Editing a nanobody against an Fe-S cluster protector protein

The surface covered by the binder consisted of short strands and their neighbouring loops and turns on the Fe-S cluster protector protein of a Chloroflexota bacterium. It offered valine and isoleucine side chains for nonpolar contact and exposed backbone for hydrogen bonding. The binder was a nanobody, numbered here sequentially along its chain rather than by an antibody scheme.

Target sequence: MGGGVRSEGPAVSVCSPAASDMSSIVCVRCGRIAEPMSEPPTGGPLGRQVQASVCPDCWAEWREVSGRVIAHYGLNMGNPDHRHQLRELMKEFLNLASGHQDQAGQ

Starting nanobody: EVQLVESGGGLVQAGESLRLSCAASGSTSRFYNMGWYRQPPGKQREGVAAINSRDITNYAESVKGRFAISKANAKNTVYLQMNSLRPEDTAVYYCKVLDEFGEYWGQGTQVTVSS

The predicted pose of the binder on its target:
């Protein structure tokens, strides 16, 4: 049991609770309440974010869609630029918070 | 910086009702996912109810038919009406909101239901 010191200061943007701290989550894509996936479905901080925020059904939908995206655009998963593109599409599909720039001045 | 202010918790007897409110300030963004979680004593936090920007609602099975989530967009406020309360509803209730920049959690409000 990691009993870390939690800062309960003003509502600063702190790390979200880990999936292991929750028995169920509200899925950020579909809004349904579901158990989180038992393991992060992809690597790194993004995988932990998905595990804590996205239900298994919505992840399964992304996996199905991603196969069609790869085939349609001829993506090569050995190509790091194509992997990056697919990752950005994943974030958009799953409604993951982005922090992207203000679009008013484009 | 978004600040969430939760209110409406307290001590009630089984069968009674409470209404929780969570008002968000300091953001000019629309919230596209708003909801309530709870953490019963000695247990993990769990999702209770959620409402999205299209007014689609979802509930945990244990609260369906007793709890109702709603929102007032003009006030950036989400509500949880809790009817027919039971001792097992005793928990700290947290609101969570999501905008384009991230997620924000309230500090929690205690709800205690005595038999």
């Amino acid at each position: 049991m990691g009993g870390g010191v939690r800062s309960e200061g003003p509502a600063v943007s702190v790390c979200s609770p880990a999936a292991s701290d929750m028995s169920s989550i509200v899925c950020v894509r579909c809004g349904r309440i579901a158990e989180p996936m038992s393991e992060p479905p992809t690597g790194g901080p993004l995988g932990r974010q998905v595990q804590a925020s996205v239900c298994p059904d919505c992840w399964a939908e992304w996996r199905e869609v991603s196969g069609r995206v790869i085939a349609h655009y001829g993506l090569n998963m050995g190509n790091p630029d194509h992997r990056h593109q697919l990752r950005e599409l994943m974030k958009e599909f799953l409604n993951l918070a982005s922090g992207h720039q203000d679009q008013a001045g484009q | 910086e978004v600040q969430l202010v939760e209110s409406g918790g307290g001590l009630v007897q089984a069968g009674e009702s409470l209404r929780l409110s969570c008002a968000a300030s300091g953001s000019t963004s629309r919230f596209y996912n708003m909801g309530w979680y709870r953490q019963p004593p000695g247990k993990q936090r769990e999702g209770v109810a959620a409402i999205n920007s299209r007014d689609i609602t979802n509930y945990a099975e244990s609260v369906k038919g007793r709890f109702a989530i709603s929102k007032a967009n003009a006030k950036n406020t989400v509500y949880l009406q809790m009817n027919s309360l039971r001792p097992e509803d005793t928990a700290v209730y947290y609101c969570k909101v999501l905008d384009e920049f991230g997620e924000y959690w309230g500090q929690g409000t205690q709800v205690t239901v005595s038999s």

All structures were predicted, and the binding outcomes were computed from them rather than measured.

At the start, the binder's framework residues Y37, Q44, R45 and G47 lay along target residues S20 to V26, and its W105 rested on target P17. The binder's CDR2 met target V26, G31 and R32, while its CDR3 reached target S16 and V28. Each mutant was made from the best design so far, the incumbent, and compared with it. Every edit was to the binder.

When A50->V was introduced into the starting design, predicted binding was greatly weakened. A50, in CDR2, had set its methyl group against target V26, and with valine there no reliable complex emerged. The space beside the target strand was probably too tight for a branched side chain.

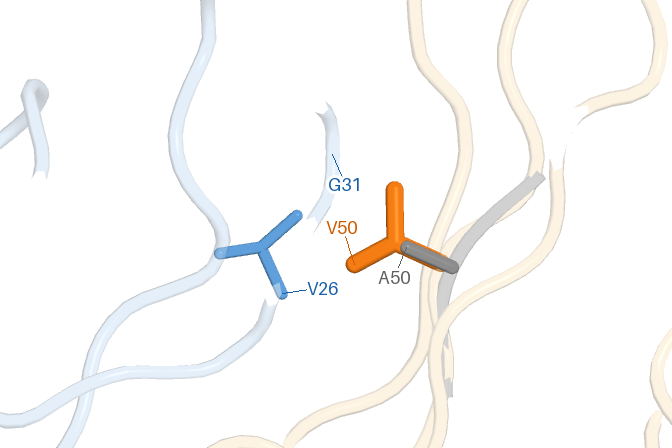
A50->V laid onto the earlier pose near target V26 and G31, with the old side chain gray, the new one orange and target residues blue. Throughout, dashed lines are the polar contacts of just the one model drawn; a bond that most other predictions lack is treated as absent in the text.

With L98->N in place, the binder was predicted to outbind the incumbent. This CDR3 leucine had rested against target V28, which asparagine only grazed. However, binder Y32 in CDR1 now lay against target N95 and hydrogen-bonded to its backbone. The smaller, polar residue may have let the loops settle closer to that patch. N98 was carried forward.

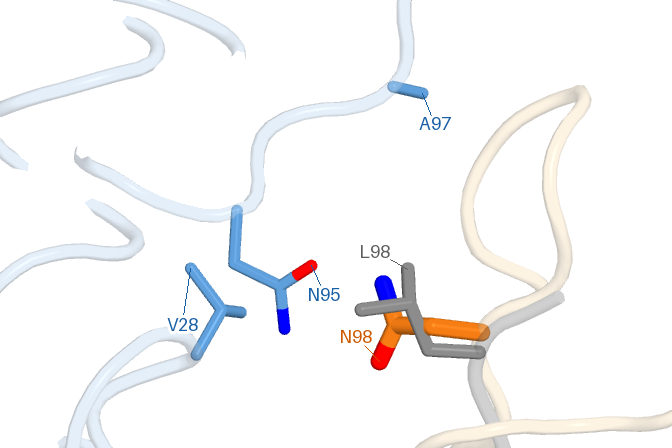
L98->N with target V28, N95 and A97.

The mutant with N98->L and D99->A was expected to bind far less avidly than the incumbent. It docked differently, with L98 against target L89 and F93 instead of near V28, and A99 lost the aspartate's faint contact with target A97. Since the starting design had held the original pose with L98, suspicion fell on the loss of D99, which may have helped shape CDR3.

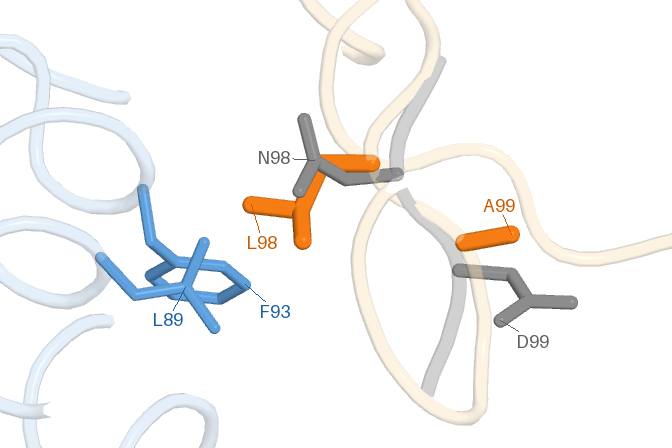
N98->L and D99->A with target L89 and F93, the old binder laid onto the new pose.

Following N58->W and E103->Q, the binder was predicted to bind much more weakly, and it had no dependable placement. N58, in CDR2, had lain against target G31 and R32 and hydrogen-bonded to the G31 backbone. E103, in CDR3, had hydrogen-bonded to target S16. Either the tryptophan's bulk or the lost negative charge could have been responsible.

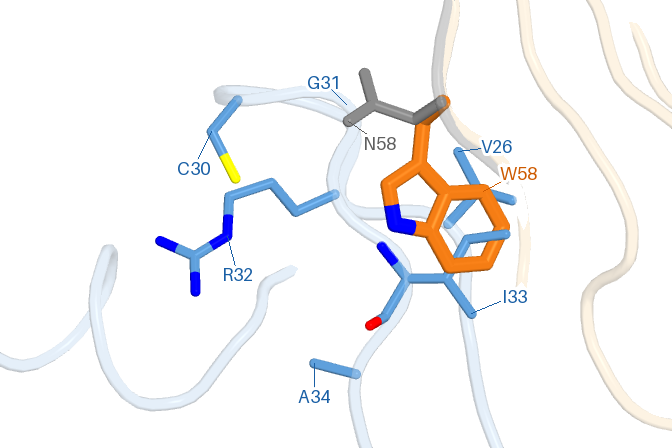
N58->W laid onto the earlier pose, among target residues including G31, R32 and I33.

When G102->L was introduced into the incumbent, modelled binding fell sharply. The CDR3 glycine had only brushed target A97, yet the leucine mutant could not be placed with confidence. Glycine permits backbone angles that other residues resist, so the loop may have needed that freedom, or simply lacked room for a side chain.

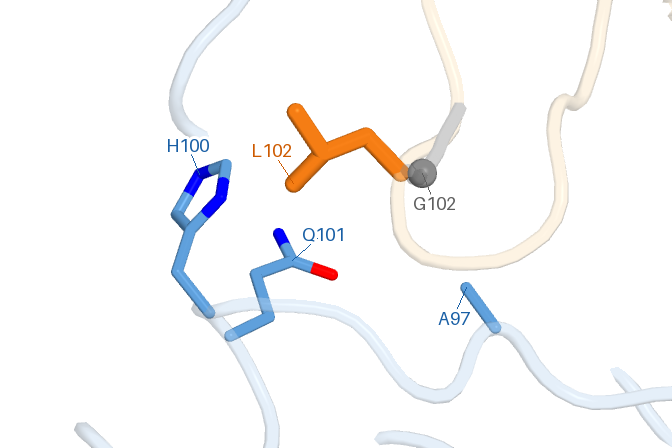
G102->L laid onto the earlier pose near target A97, H100 and Q101.

With Y59->V and E100->W in place, the binder was predicted to underperform the incumbent badly, and its docking became uncertain. Y59, in CDR2, had lightly touched target I33, and E100, in CDR3, had skimmed target A97, S98 and G99. Such slight contacts did not explain the loss, and the two edits could not be separated.

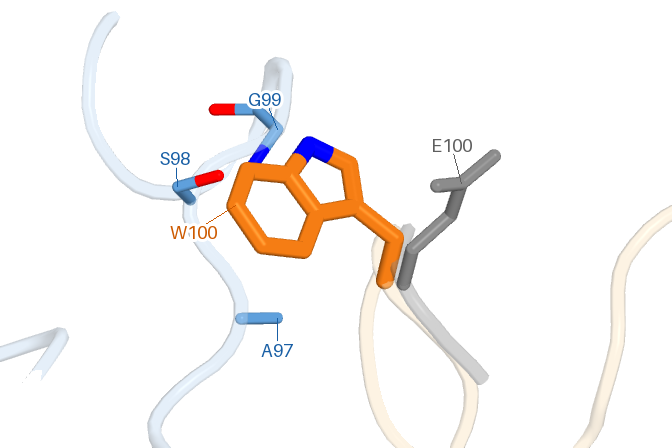
E100->W laid onto the earlier pose near target A97, S98 and G99.

The E100->R mutant was expected to bind more avidly than the incumbent. Where glutamate had only skimmed the target's A97 to G99 loop, the backbone of R100 hydrogen-bonded to that of target S98. The new side chain formed no salt bridge, so it may have acted through loop shape or overall charge. R100 was carried forward.

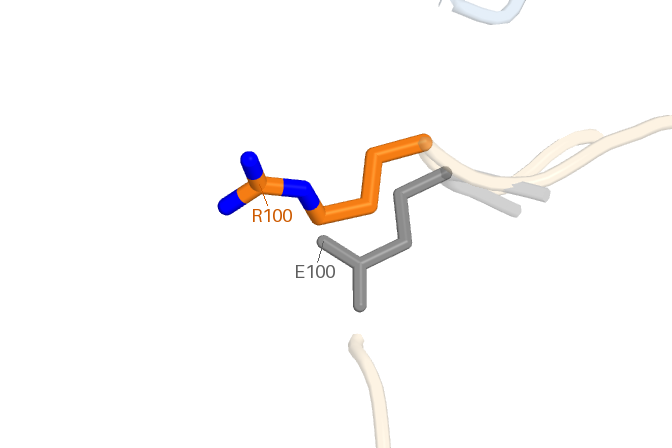
E100->R, with no target residue close enough to be drawn.

Following E103->D, predicted binding was about as strong as before. The shorter acid gave up the hydrogen bond to target S16 and just reached target S53. Binder Y32 also lost its bond to target N95, while binder N98 settled against target V28. The changes seemed to balance, suggesting that neither hydrogen bond was indispensable. The incumbent kept E103.

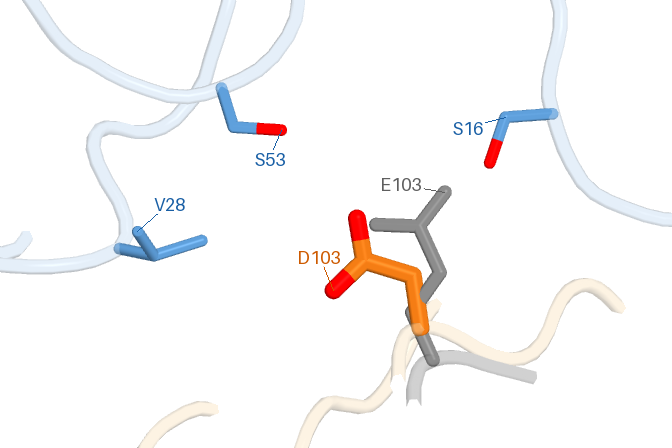
E103->D with target S16, V28 and S53.

When R100->Y and F101->L were introduced together, predicted binding was greatly weakened. Y100 lacked the backbone bond to target S98 and only skimmed that loop, while L101 brushed target A97 and G99 just as phenylalanine had. The lost bond, the lost charge or the missing ring at binder position 101 might each have contributed.

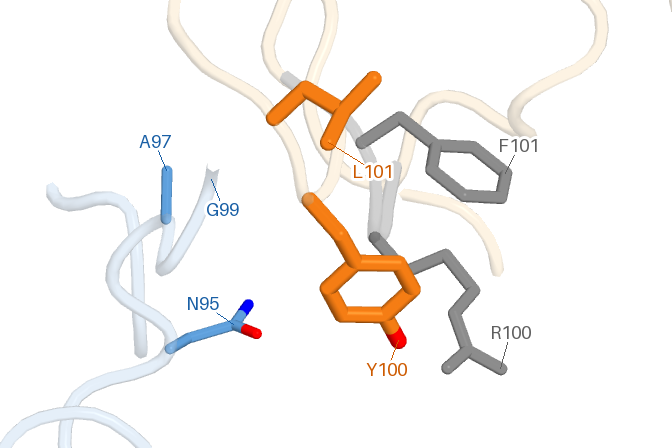
R100->Y and F101->L with target N95, A97 and G99.

With R30->S in place, the binder was predicted to fall far short of the incumbent, and no credible complex formed. This CDR1 arginine had made no consistent contact with the target, so contacts did not explain the result. An effect on loop conformation or long-range electrostatics was possible.

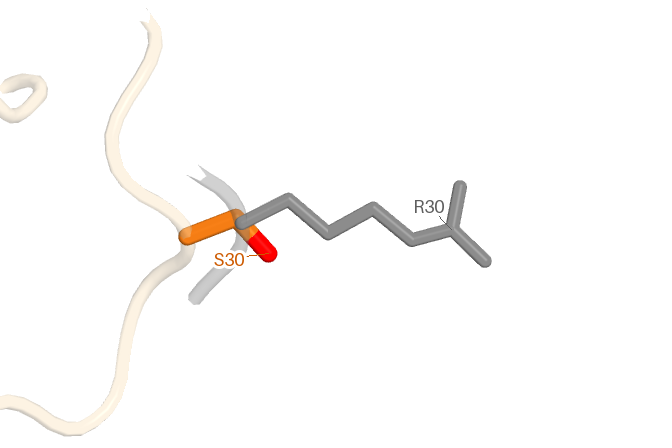
R30->S, with no target residue near enough to be drawn.

The mutant with N98->R and E103->D was expected to bind less avidly than the incumbent. R98 lay against target V28 and L96 and hydrogen-bonded to the backbone of target N95, but binder Y32 lost both its bond and its packing there. D103 again traded target S16 for a light touch on S53. Because E103->D alone had been neutral, arginine was the likelier cause, perhaps by displacing the tyrosine.

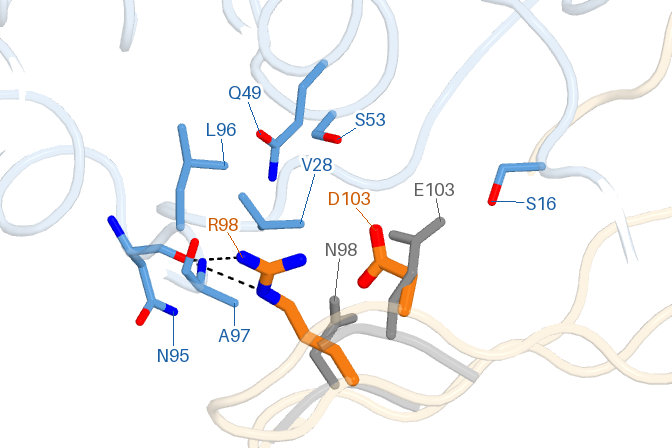
N98->R and E103->D with target residues including S16, V28, S53, N95 and L96.

Following F101->W, modelled binding stayed about the same. The larger ring extended the faint contacts with target A97 and G99 to target H100 and Q101, but none became close packing. This edge of the interface apparently had room for bulk without rewarding it, and F101 stayed.

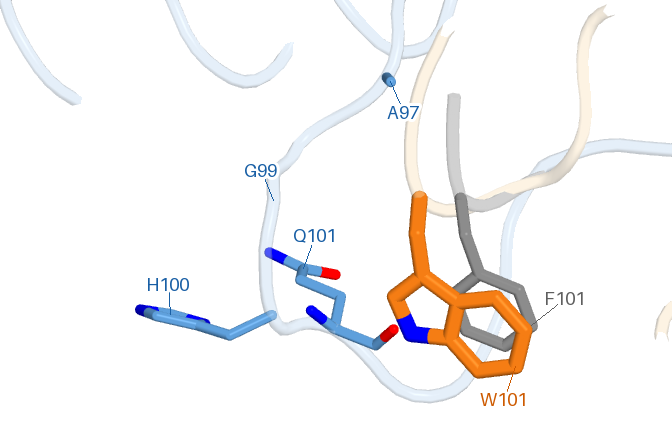
F101->W with target A97, G99, H100 and Q101.

When Y59->H was introduced, predicted binding dropped steeply. Histidine grazed target I33 just as tyrosine had, so the contacts offered no explanation. Considering also the earlier mutant that carried V59, the tyrosine may have supported the binder's own structure around CDR2.

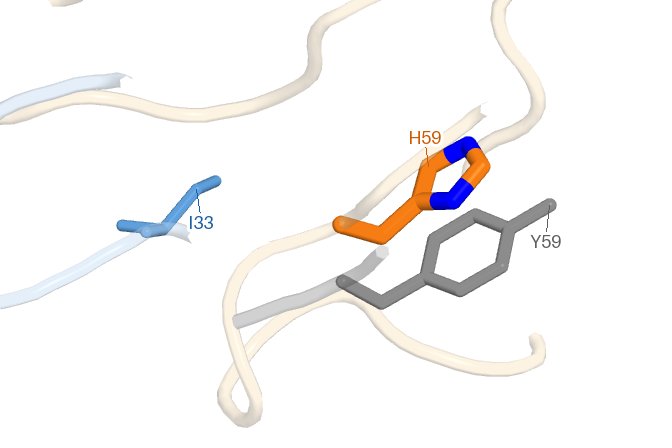
Y59->H with target I33.

With E103->S in place, the binder was predicted to underperform the incumbent by a wide margin, with no trustworthy pose. Serine removed both the reach to target S16 and the negative charge. Aspartate had lost the S16 bond at no net cost, whereas the mutant carrying glutamine had fared badly, so the charge seemed the more important property.

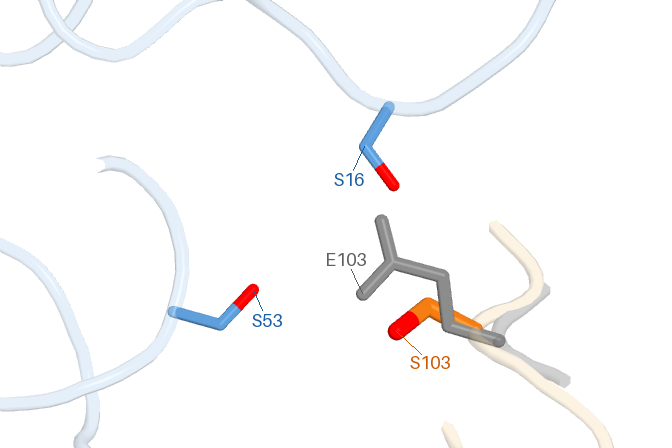
E103->S laid onto the earlier pose near target S16 and S53.

The K96->Q mutant was expected to bind far less avidly than the incumbent. K96, at the base of CDR3, had lightly touched target V28, while glutamine made no lasting contact. The pose shifted, and binder E103 lost its bond to target S16. The lysine's positive charge may have helped organize CDR3, possibly by holding that glutamate in position.

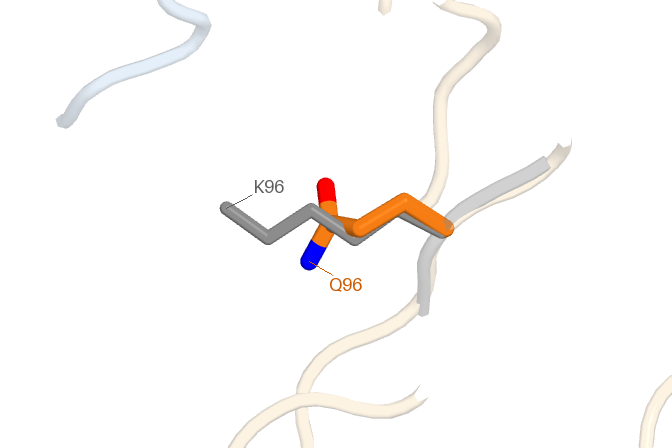
K96->Q, with the old binder laid onto the new pose and no target residue close enough to be drawn.

Following A50->L and K96->G, the binder was predicted to bind much more weakly and could not be docked reliably. Leucine added bulk where alanine had fitted against target V26, and glycine removed the lysine beside target V28. Other single edits at both positions had already been costly, so either change might have sufficed.

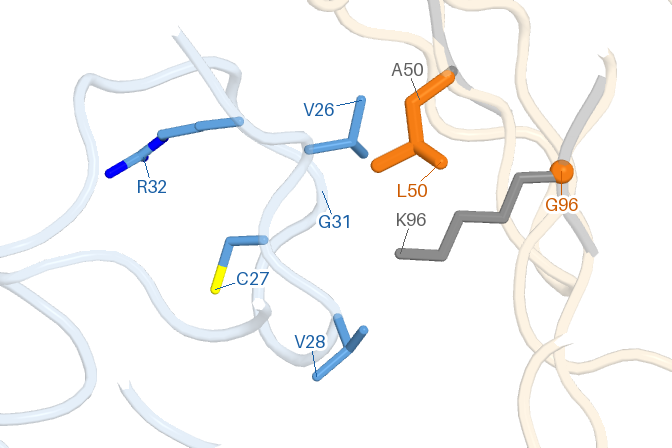
A50->L and K96->G laid onto the earlier pose, near target residues including V26 and V28.

When N58->T and F101->H were introduced, predicted binding was weakened. T58 kept the hydrogen bond to the backbone of target G31, but its packing moved from G31 and R32 to R32 and I33. H101 still brushed target A97 but no longer G99. A poorer fit of the branched threonine or the more polar ring at position 101 could have accounted for the decline.

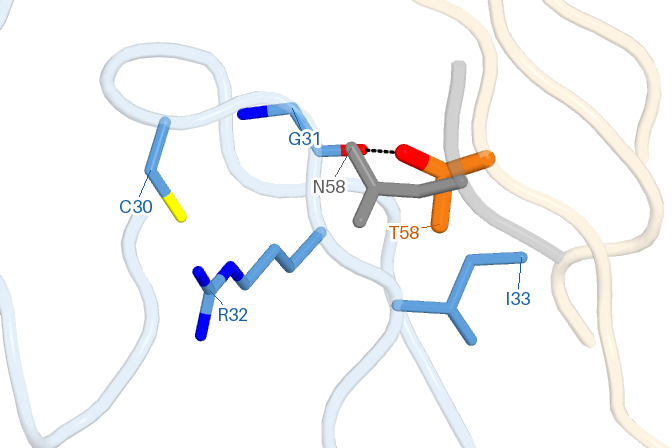
N58->T with target C30, G31, R32 and I33.

With Y32->W in place, the binder was predicted to trail the incumbent badly, and its position on the target was unresolved. Tyrosine had both rested against target N95 and hydrogen-bonded to its backbone. That bond had been expendable in the E103->D mutant, so the wider indole probably fitted poorly, beyond simply lacking the hydroxyl.

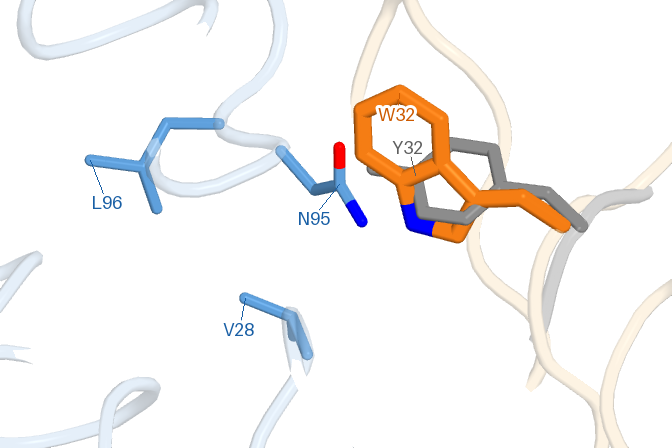
Y32->W laid onto the earlier pose near target V28, N95 and L96.

The mutant with N33->M and F101->Y was expected to bind more avidly than the incumbent. N33, in CDR1, had hydrogen-bonded to the backbone of target V28, whereas methionine lay against target V26 and G31, and the pose shifted. Y101 only grazed target A97. A flexible, nonpolar side chain plausibly suited the valine surface, though neither edit was tested alone. Both were kept.

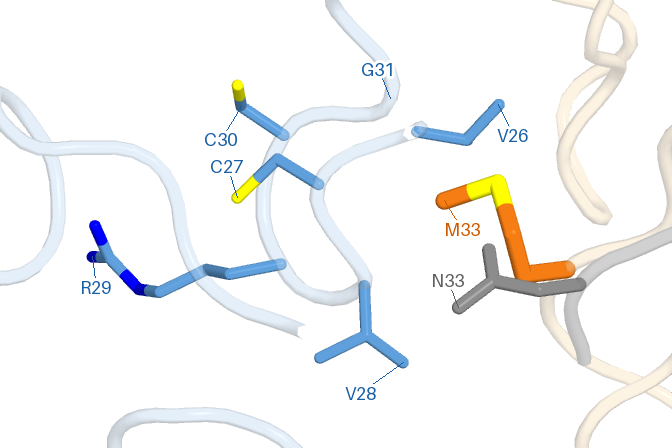
N33->M with the target stretch from V26 to G31.

That mutant was the best design overall. It carried N33->M, L98->N, E100->R and F101->Y, and was predicted to bind far better than the starting nanobody, with a confidently modelled interface.

Final nanobody: EVQLVESGGGLVQAGESLRLSCAASGSTSRFYMMGWYRQPPGKQREGVAAINSRDITNYAESVKGRFAISKANAKNTVYLQMNSLRPEDTAVYYCKVNDRYGEYWGQGTQVTVSS

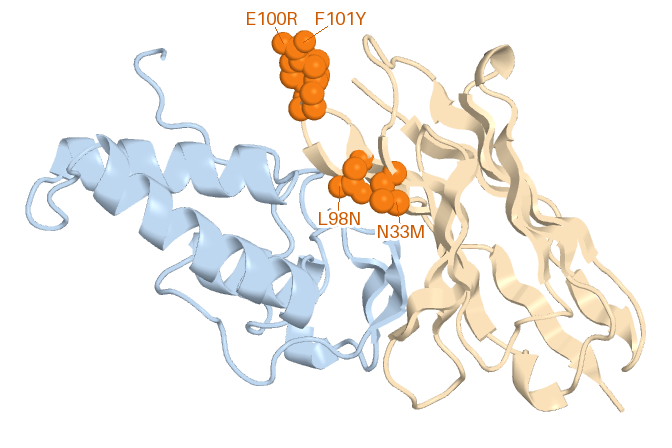
The whole final complex, with the target pale blue, the binder pale orange and side chains that differ from the start as orange spheres.

The predictions favored a binder anchored by its framework. Binder Q44, R45 and G47 hydrogen-bonded along target S20 to S24, Y37 covered target M22, I25 and V26, and W105 rested on target P17, although none of these was varied. Around target V26, the favored arrangement was a small alanine at binder position 50 and a flexible methionine at 33, with asparagine at 58 bonding to the backbone of target G31. Target N95 was best met by tyrosine at binder position 32, helped by a small polar residue at 98.

Elsewhere in the binder, the predictions favored an acid at 103, arginine at 100 and a large aromatic ring at 101, although the backbone bond from R100 was not among the final design's main contacts. They disfavored added bulk at positions 32, 50, 98 and 102, and replacement of R30, Y59, K96 or probably D99, residues that seemed to matter despite making little or no contact with the target.